Minibinder designs against a FleN family ATPase

The target is a FleN family ATPase from Halobacteria.

Target sequence: MILAVCGGKGGVGKSTVSLNLARELDAVVVDGDLTTPDLPWGRGPDLHDVLAGRASPIDAVERVGTVDVLPCGRTLAGARAADLERITDVVGPLDRRHSWVVLDCPAGLGADVGYQLFSADAAVLVTAPTRAGLVNALRTRQLARQLETPIVSAVLNKTTGDEVIRDRLERTIGAPTVPVERDADVARAQRTWQPVRDTAPDSPAVDAFETVAETITDAERDLKERRRRGAARSAGRRHRPH

Starting binder sequence: SEYRRKLSDLYYKYMKKVKNPDARALFKLIFRRFMKQLDEGGDPEEVYERFERAMEDFFEEVEEEEKEEEEE

The predicted pose of the binder on its target:
């Protein structure tokens, strides 16, 4: 299952959600935005090498603490369109090896976000309770709708408990919206690119990320059912019970 | 088929109007998605209607974003 984590303006905590969600799902993270810490990466290939056809996605995966990651040494913002088209080919091998692949999409509506949404089975929208964050999340939602990539959850990150904003976002998106409160343990863990479960297992944020993962797992069952019906139609059956 | 040609004709109509490389890539992805739905046995008329709406909506968004950038 391939999951795109996207939306919002920069600073909404999208990469934090991607990392912590990947920990709960036991997923590989494809780092589509330069979000890993300023630590020396190994000498192996990265996402740019994979997109250029110089390496396989399998060979580029590195274990970082408790999470597998396909790292990106620089942003995709300047990547050539031909290289970006290969994102769809990166996820196939990873999906065969992992139950979950998390695409940590760049902020905004550039072509790189489009290729990640197109390559995904589903999307999670991440935003903060700010006007700019909400506006950009809705723009990303619209792109996902136009690409017909289903949105299965939203995360209202860095909240102070405003249920009105959460309820409005949930109705607008049409998907379960999970609040993640502002949390010093999450911020501390993110500085070293660690899931909060690994550094502060008693943090309420662990429960919040578990809830996001459960929401996505429930949606997976529905998506797999739809794909089974689609495969039966492609086998040329004219009579289909519905 | 007739609907594959109809999707293609509409796609190229919009591609003539769009200059921004990121927007052009996104129009191409929308087109690829809907062509795949036809190939997988989707109802051709419903697929075309949804495609037409998606292309029109996205084109309007591209035009509005260009106006906002000029005003800033």
């Amino acid at each position: 299952m391939i999951l795109a984590v996207c939306g919002g303006k920069g600073g909404v905590g999208k990469s934090t959600v991607s990392l912590n969600l990947a920990r709960e799902l036991d997923a590989v993270v494809v780092d589509g935005d330069l979000t890993t810490p300023d630590l020396p990466w190994g000498r192996g290939p990265d996402l740019h090498d994979v997109l250029a056809g110089r390496a396989s996605p399998i060979d580029a995966v590195e274990r970082v603490g408790t999470v597998d990651v396909l790292p990106c040494g620089r942003t995709l913002a300047g990547a050539r369109a031909a290289d970006l088209e290969r994102i769809t080919d990166v996820v196939g091998p990873l999906d065969r090896r992992h139950s979950w692949v998390v695409l940590d999409c760049p902020a905004g509506l550039g072509a790189d976000v489009g290729y990640q949404l197109f390559s995904a089975d589903a999307a999670v929208l991440v935003t903060a309770p700010t006007r700019a964050g909400l506006v950009n999340a809705l723009r990303t939602r619209q792109l996902a709708r136009q690409l017909e990539t289903p949105i299965v959850s939203a995360v209202l990150n860095k909240t102070t408990g405003d249920e009105v904003i959460r309820d409005r976002l949930e109705r607008t998106i049409g998907a379960p919206t999970v609040p993640v409160e502002r949390d010093a343990d999450v911020a501390r863990a993110q500085r070293t690119w660690q899931p909060v479960r690994d550094t502060a297992p008693d943090s309420p944020a662990v429960d919040a990320f578990e809830t996001v993962a459960e929401t996505i797992t429930d949606a997976e069952r529905d998506l797999k059912e739809r794909r089974r019906r689609g495969a039966a139609r492609s086998a040329g059956r004219r009579h289909r019970p519905h | 088929s007739e609907y594959r040609r109809k999707l293609s004709d509409l796609y190229y109509k919009y591609m003539k109007k769009v200059k921004n490389p990121d927007a052009r890539a996104l129009f191409k992805l929308i087109f690829r998605r809907f062509m795949k739905q036809l190939d997988e046995g989707g109802d051709p008329e419903e697929v075309y209607e949804r495609f037409e709406r998606a292309m029109e909506d996205f084109f309007e968004e591209v035009e509005e974003e260009e106006k906002e950038e000029e005003e800033e």

Every structure and every change in binding described here comes from computational prediction, and none was measured in the lab.

Design 1. With histidine in place of the binder's Phe34, predicted binding rises. Both rings lie against the target's Glu148, a loop residue, but histidine is polar and probably makes a better neighbour for a carboxylate. Nearby on the binder's second helix, Arg33 gains contact with the target's Leu147 and Glu148, and Gln37 also settles against Glu148. His34 is carried forward.

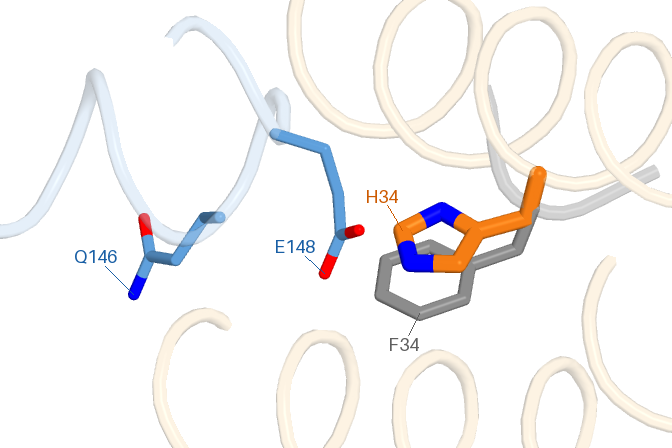
Histidine in place of Phe34 near Gln146 and Glu148, with the old side chain gray, the new one orange and target residues blue. Each close-up shows one of several predicted models, with close polar atoms joined by dashes; a bond that most other predictions lack is treated as absent in the text.

Design 2. Three swaps are made to the binder: phenylalanine in place of Leu29, asparagine in place of Arg32 and alanine in place of Asp57. The predicted outcome is a steep decline. Leu29 normally rests on the target's Gly114, Tyr115 and Phe118, Arg32 leans on Phe118, and Asp57 is marginal. A ring at 29 may crowd that helical surface, but the variant cannot be placed reliably, so neither its contacts nor the culprit can be identified.

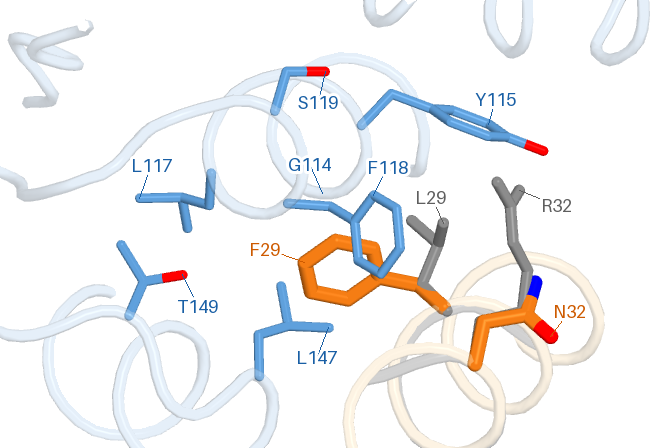
Phenylalanine for Leu29 and asparagine for Arg32, laid onto the earlier pose beside the target's Gly114, Tyr115 and Phe118.

Design 3. For the variant with isoleucine in place of Glu61, on the binder's third helix, the interface is predicted to bind far worse. The glutamate's hydrogen bond to the target's Gln146 gives way to packing on Gln142. The binder's His34 gains a hydrogen bond to the target's Glu148, but Arg33 and Gln37 stop packing there. I suspect a short, beta-branched side chain fits poorly where a longer, flexible one sat.

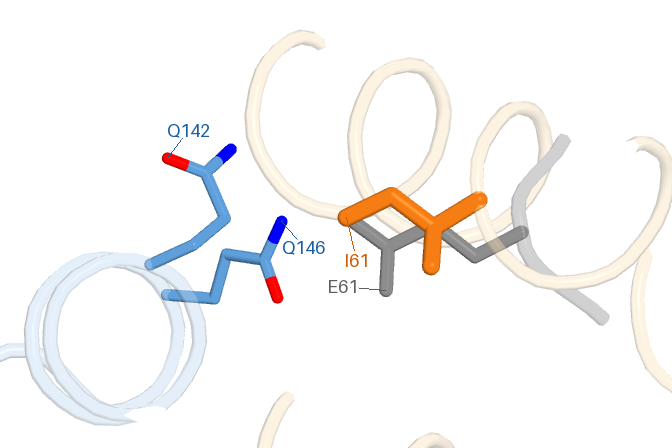
Isoleucine in place of Glu61, with the target's Gln142 and Gln146.

Design 4. Putting threonine in place of the binder's Leu26, valine in place of Leu29 and histidine in place of Gly41 sharply reduces predicted affinity. In the running best, Leu26 touches the target's Ala111, Leu29 covers the patch around Tyr115, and Gly41, in a loop, only grazes the target's C-terminal region. No dependable binding mode emerges. Two beta-branched residues could weaken the second helix, and valine has less reach than leucine, but the effects cannot be separated.

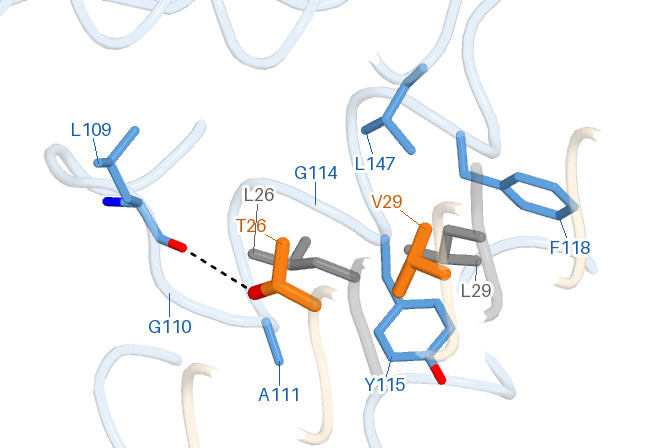
Valine for Leu29 and threonine for Leu26, with the target's Ala111, Gly114, Tyr115 and Phe118.

Design 5. Carrying tryptophan in place of the binder's Ala25, phenylalanine in place of Leu29, leucine in place of Ala54 and glutamate in place of Asp57, the modelled complex appears much less stable than the running best. Ala25 had skimmed the target's Ala111 and Tyr115, and Ala54 sat against Gln146. All four swaps add bulk, so crowding is plausible, though the arrangement is too uncertain to show where.

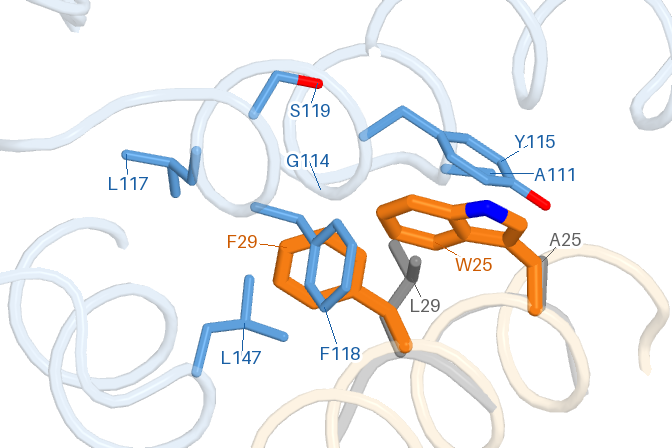
Tryptophan for Ala25 and phenylalanine for Leu29, laid onto the earlier pose near the target's Ala111, Tyr115 and Phe118.

Design 6. With aspartate in place of the binder's Glu40, predicted binding stays about level. This residue hydrogen-bonds to the target's Ser234 through its backbone, both before and after. Shortening the side chain while keeping its charge would be expected to matter little, and the swap is not kept.

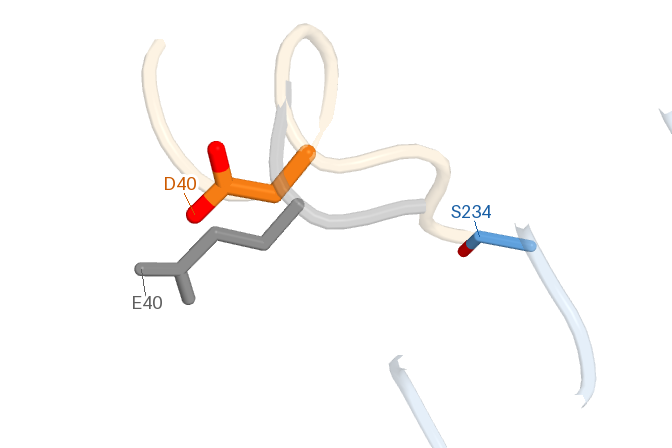
Aspartate in place of Glu40, beside the target's Ser234.

Design 7. The binder receives tryptophan in place of Leu26, methionine in place of Arg33, glutamate in place of Asp57 and asparagine in place of Phe58. The outcome is a large drop in predicted binding, and the model finds no convincing placement. Arg33 had hydrogen-bonded to the backbone of the target's Phe118 and Leu147, which methionine's side chain cannot do. That is one suspect, alongside the added bulk at 26 and the loss of the ring that Phe58 laid against the target's Gln146.

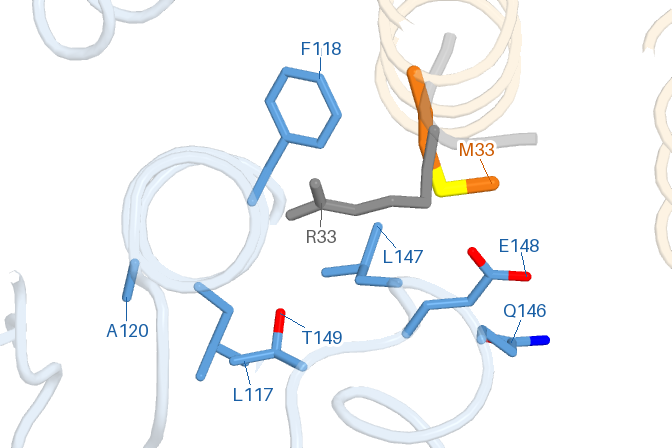
Methionine in place of Arg33, with the target's Phe118, Leu147 and Glu148.

Design 8. For the binder with asparagine in place of Ile30, isoleucine in place of Arg33, aspartate in place of Gly42 and histidine in place of Ala54, the interface is predicted to bind much worse. Asn30 hardly reaches the target's Gln146 and Leu147, where isoleucine packed. Ile33 still touches Phe118 and Leu147 but has no hydrogen bonds to their backbone, and the binder's His34, Gln37 and Glu61 all lose contacts. His54 stays on the target's Gln146, and Asp42 gains a salt bridge to Arg233. That peripheral gain apparently cannot offset a loosened centre.

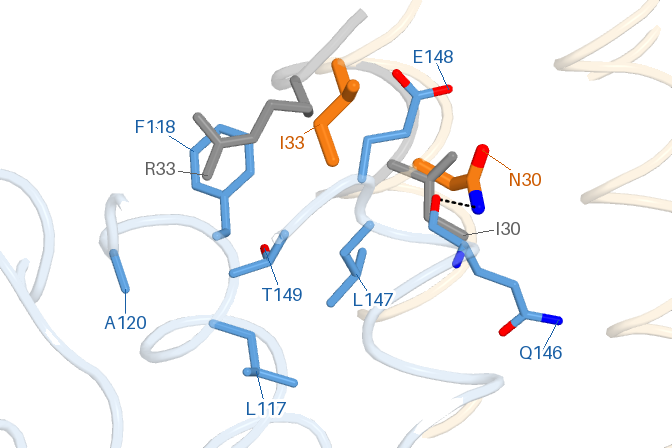
Isoleucine for Arg33 and asparagine for Ile30, with the target's Phe118, Gln146 and Leu147.

Design 9. Lysine in place of the binder's Gln37 enhances predicted affinity. A neutral hydrogen bond to the target's Glu148 becomes a salt bridge, while the binder's His34 gains a hydrogen bond to the same glutamate and Arg50 packs against it. The likely lesson is that this acidic loop welcomes positive charge and hydrogen-bond donors. Lys37 joins His34 in the running best.

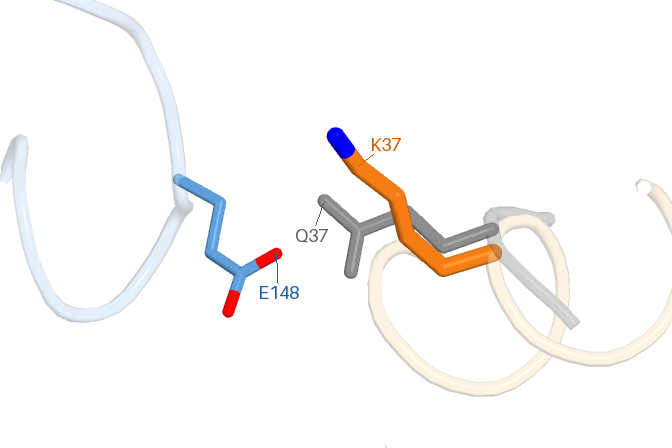
Lysine in place of Gln37, beside the target's Glu148.

Design 10. Carrying leucine in place of the binder's Arg33, the modelled complex appears far less stable than the running best. Its geometry is unreliable, but this time the loss belongs to one swap. Arginine both packs on the target's Phe118, Leu147 and Glu148 and donates hydrogen bonds to the backbone of the first two. Leucine offers only a shorter hydrophobic surface, which suggests the site needs arginine's reach, its polar tip, or both.

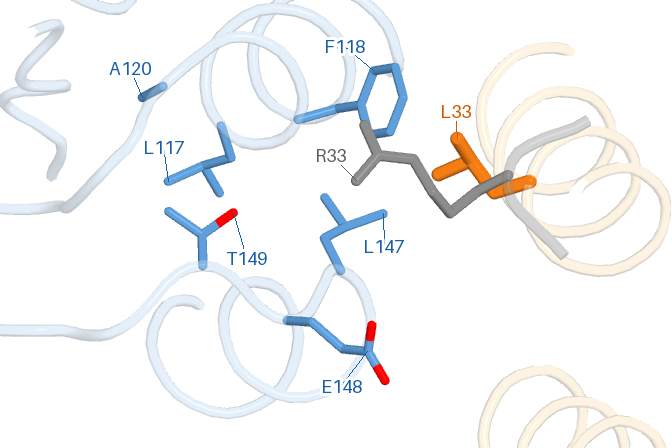
Leucine in place of Arg33, with the target's Phe118, Leu147 and Glu148.

Design 11. With serine in place of the binder's Asp22, glutamate in place of Ala25 and glutamine in place of Lys36, predicted binding rises. Residues 22 and 25 had made only glancing contact. Now Ser22 hydrogen-bonds to the backbone of the target's Ala111, and Glu25 lies along Ala81, Ala111 and Tyr115, hydrogen-bonding to the tyrosine. The binder's Leu26 also picks up the target's Gly110, whereas Gln36 just brushes Phe118. Better anchoring at this end of the second helix is the probable reason, though no swap is tested alone. All three are kept.

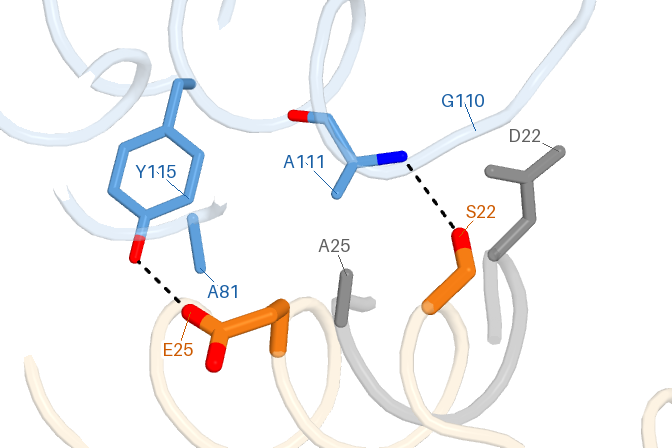
Glutamate for Ala25 and serine for Asp22, with the target's Ala81, Gly110, Ala111 and Tyr115.

Design 12. The binder takes phenylalanine in place of Leu26, leucine in place of Arg32 and tyrosine in place of Ala54. The predicted outcome is a severe decline. Phe26 leaves the target's Gly110 and Ala111 for Gly114, Leu143, Gln146 and Leu147, and Tyr54 spreads across Arg145, Gln146 and Glu148. Leu32 keeps the contact with Phe118 but forfeits arginine's salt bridge to the target's Glu85. The binder's Ser22 also loses its hydrogen bond, and Ile30 comes off Leu147. The rings may be winning surface at the expense of better interactions.

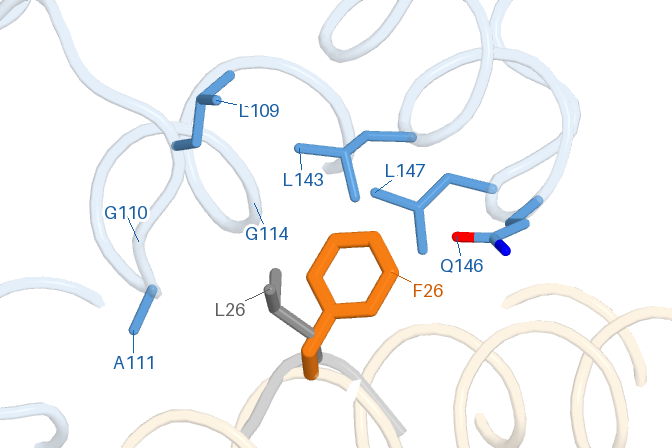
Phenylalanine in place of Leu26, with the target's Gly110, Ala111, Leu143 and Leu147.

Design 13. For the variant with alanine in place of the binder's Asp39, the interface is predicted to bind about the same. Neither side chain makes lasting contact with the target, so removing this charge has little to disturb. The running best is unchanged.

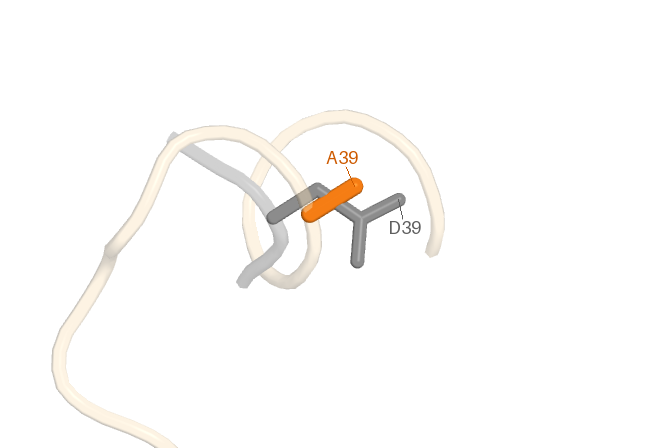
Alanine in place of Asp39, with no target residue near enough to be drawn.

Design 14. Putting phenylalanine in place of the binder's Leu29, valine in place of Gln36, serine in place of Gly41 and asparagine in place of Glu61 greatly reduces predicted affinity. No trustworthy structure results. Gln36 and Gly41 were peripheral, so suspicion falls on Leu29, which sat on the target's Gly114, Tyr115 and Phe118, and on Glu61, which bonded to Gln146. Every design with Phe29 has fared badly, although always with other swaps present.

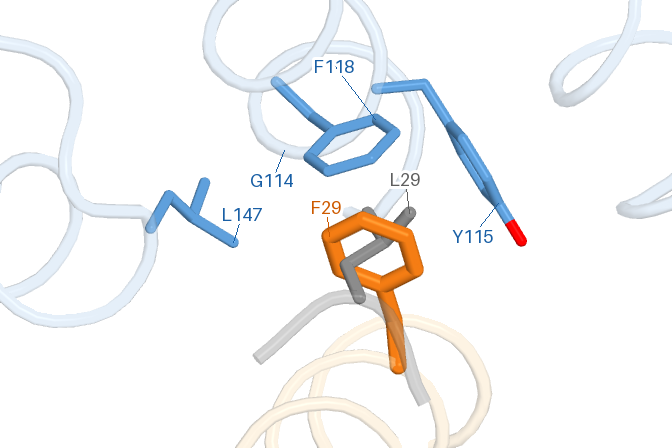
Phenylalanine in place of Leu29, with the target's Gly114, Tyr115, Phe118 and Leu147.

Design 15. Carrying methionine in place of the binder's Arg33, the modelled complex appears much less stable than the running best. Methionine preserves the packing on the target's Phe118, Leu147 and Glu148 but loses the backbone hydrogen bonds. The binder shifts, making some new contacts, while Glu25 loses its bond to the target's Tyr115 and both Glu25 and Leu26 leave Ala111. Taken with the leucine result, this suggests that arginine's charged tip holds the helix in position and that packing is no substitute.

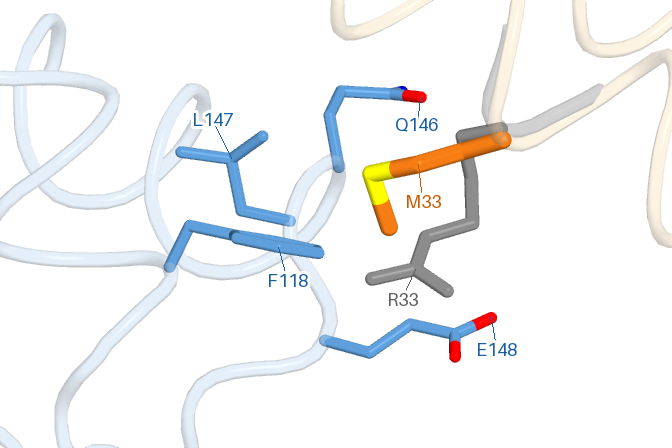
Methionine in place of Arg33, with the old binder laid onto the new pose beside the target's Phe118, Gln146, Leu147 and Glu148.

Design 16. With isoleucine in place of the binder's Glu2, leucine in place of Glu25 and glutamine in place of Arg50, predicted binding falls steeply. Residue 2 stays clear of the target. Leu25 still touches the target's Ala81 and Ala111 but loses Tyr115, and Gln50 gives up arginine's salt bridge to Glu148. The binder's Lys37 forms its intermittent bridge to that glutamate, yet His34 stops packing there and Ile30 slips off Leu147. Removing polar anchors from two separate patches is the likely cost.

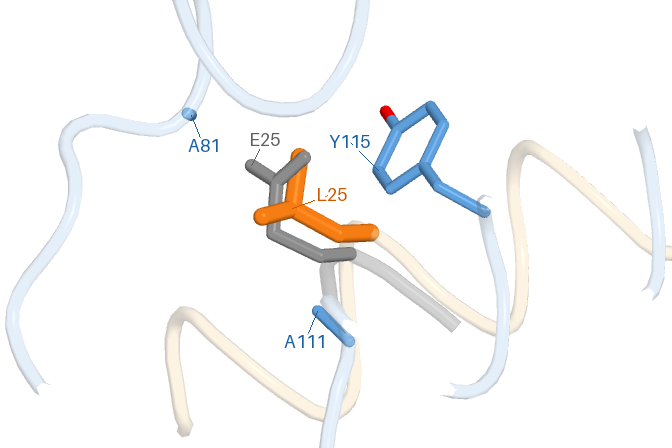
Leucine in place of Glu25, with the target's Ala81, Ala111 and Tyr115.

Design 17. Four swaps are made to the binder: asparagine in place of Leu26, alanine in place of Asp39, glutamate in place of Gly42 and methionine in place of Glu61. The predicted outcome is an improvement. Where leucine merely packed, Asn26 hydrogen-bonds to the loop backbone of the target's Leu109 and Gly110. Met61 gives up the bond to Gln146 but lies across Leu109, Arg139 and Gln142, a reach that isoleucine lacked. The binder's Phe58 gains the target's Leu143, and Glu68 recovers a salt bridge to Arg139. Ala39 was neutral alone, and Glu42 brings like charge near the target's Glu148, so I would favor 26 and 61 as the explanation, without proof. All four are kept.

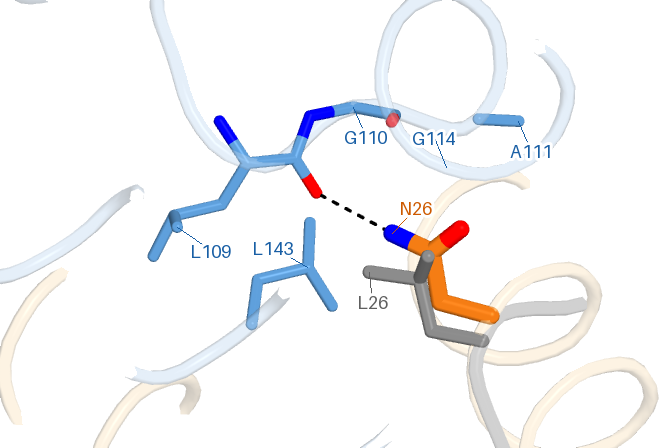
Asparagine in place of Leu26, with the target's Leu109, Gly110 and Ala111.

Design 17 is the best overall, with a confidently modelled interface and far better predicted binding than the start. It carries Ser22, Glu25, Asn26, His34, Gln36, Lys37, Ala39, Glu42 and Met61.

Final binder sequence: SEYRRKLSDLYYKYMKKVKNPSARENFKLIFRRHMQKLAEGEDPEEVYERFERAMEDFFEMVEEEEKEEEEE

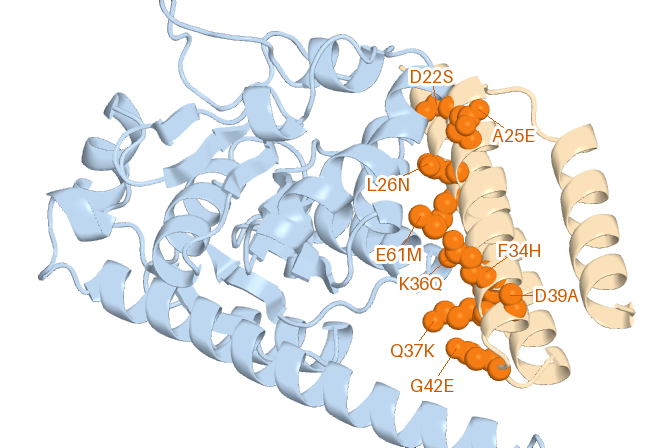
The whole final complex, with the target pale blue, the binder pale orange and the side chains that differ from the start as orange spheres.

The predictions favor a second helix with a modest hydrophobic centre held by polar anchors. The binder's Leu29 and Ile30 cover the target's Gly114, Tyr115, Phe118, Gln146 and Leu147. The firmest requirement is arginine at 33, bonding to the backbone of Phe118 and Leu147. Around the target's Glu148, they favor donors and positive charge: His34 and Lys37, each supported by a single swap, along with Arg50.

At the helix's other end, the favored binder has small polar residues at 22 and 26 for the target backbone from Leu109 to Ala111, glutamate at 25 for Tyr115, and Lys28 and Arg32 for Glu85. On the third helix it has a small residue at 54, phenylalanine at 58, a long, flexible side chain at 61 and glutamate at 68 for the target's Arg139. The swaps at binder positions 39 and 40 matter little.

The predictions argue against hydrophobic replacements for Arg33 and against isoleucine at 61. More tentatively, since these swaps came only in groups, they discourage aromatic rings at 25, 26, 29 and 54, shrinking Leu29 or Ile30, and removing the charges of Glu25, Arg32 or Arg50.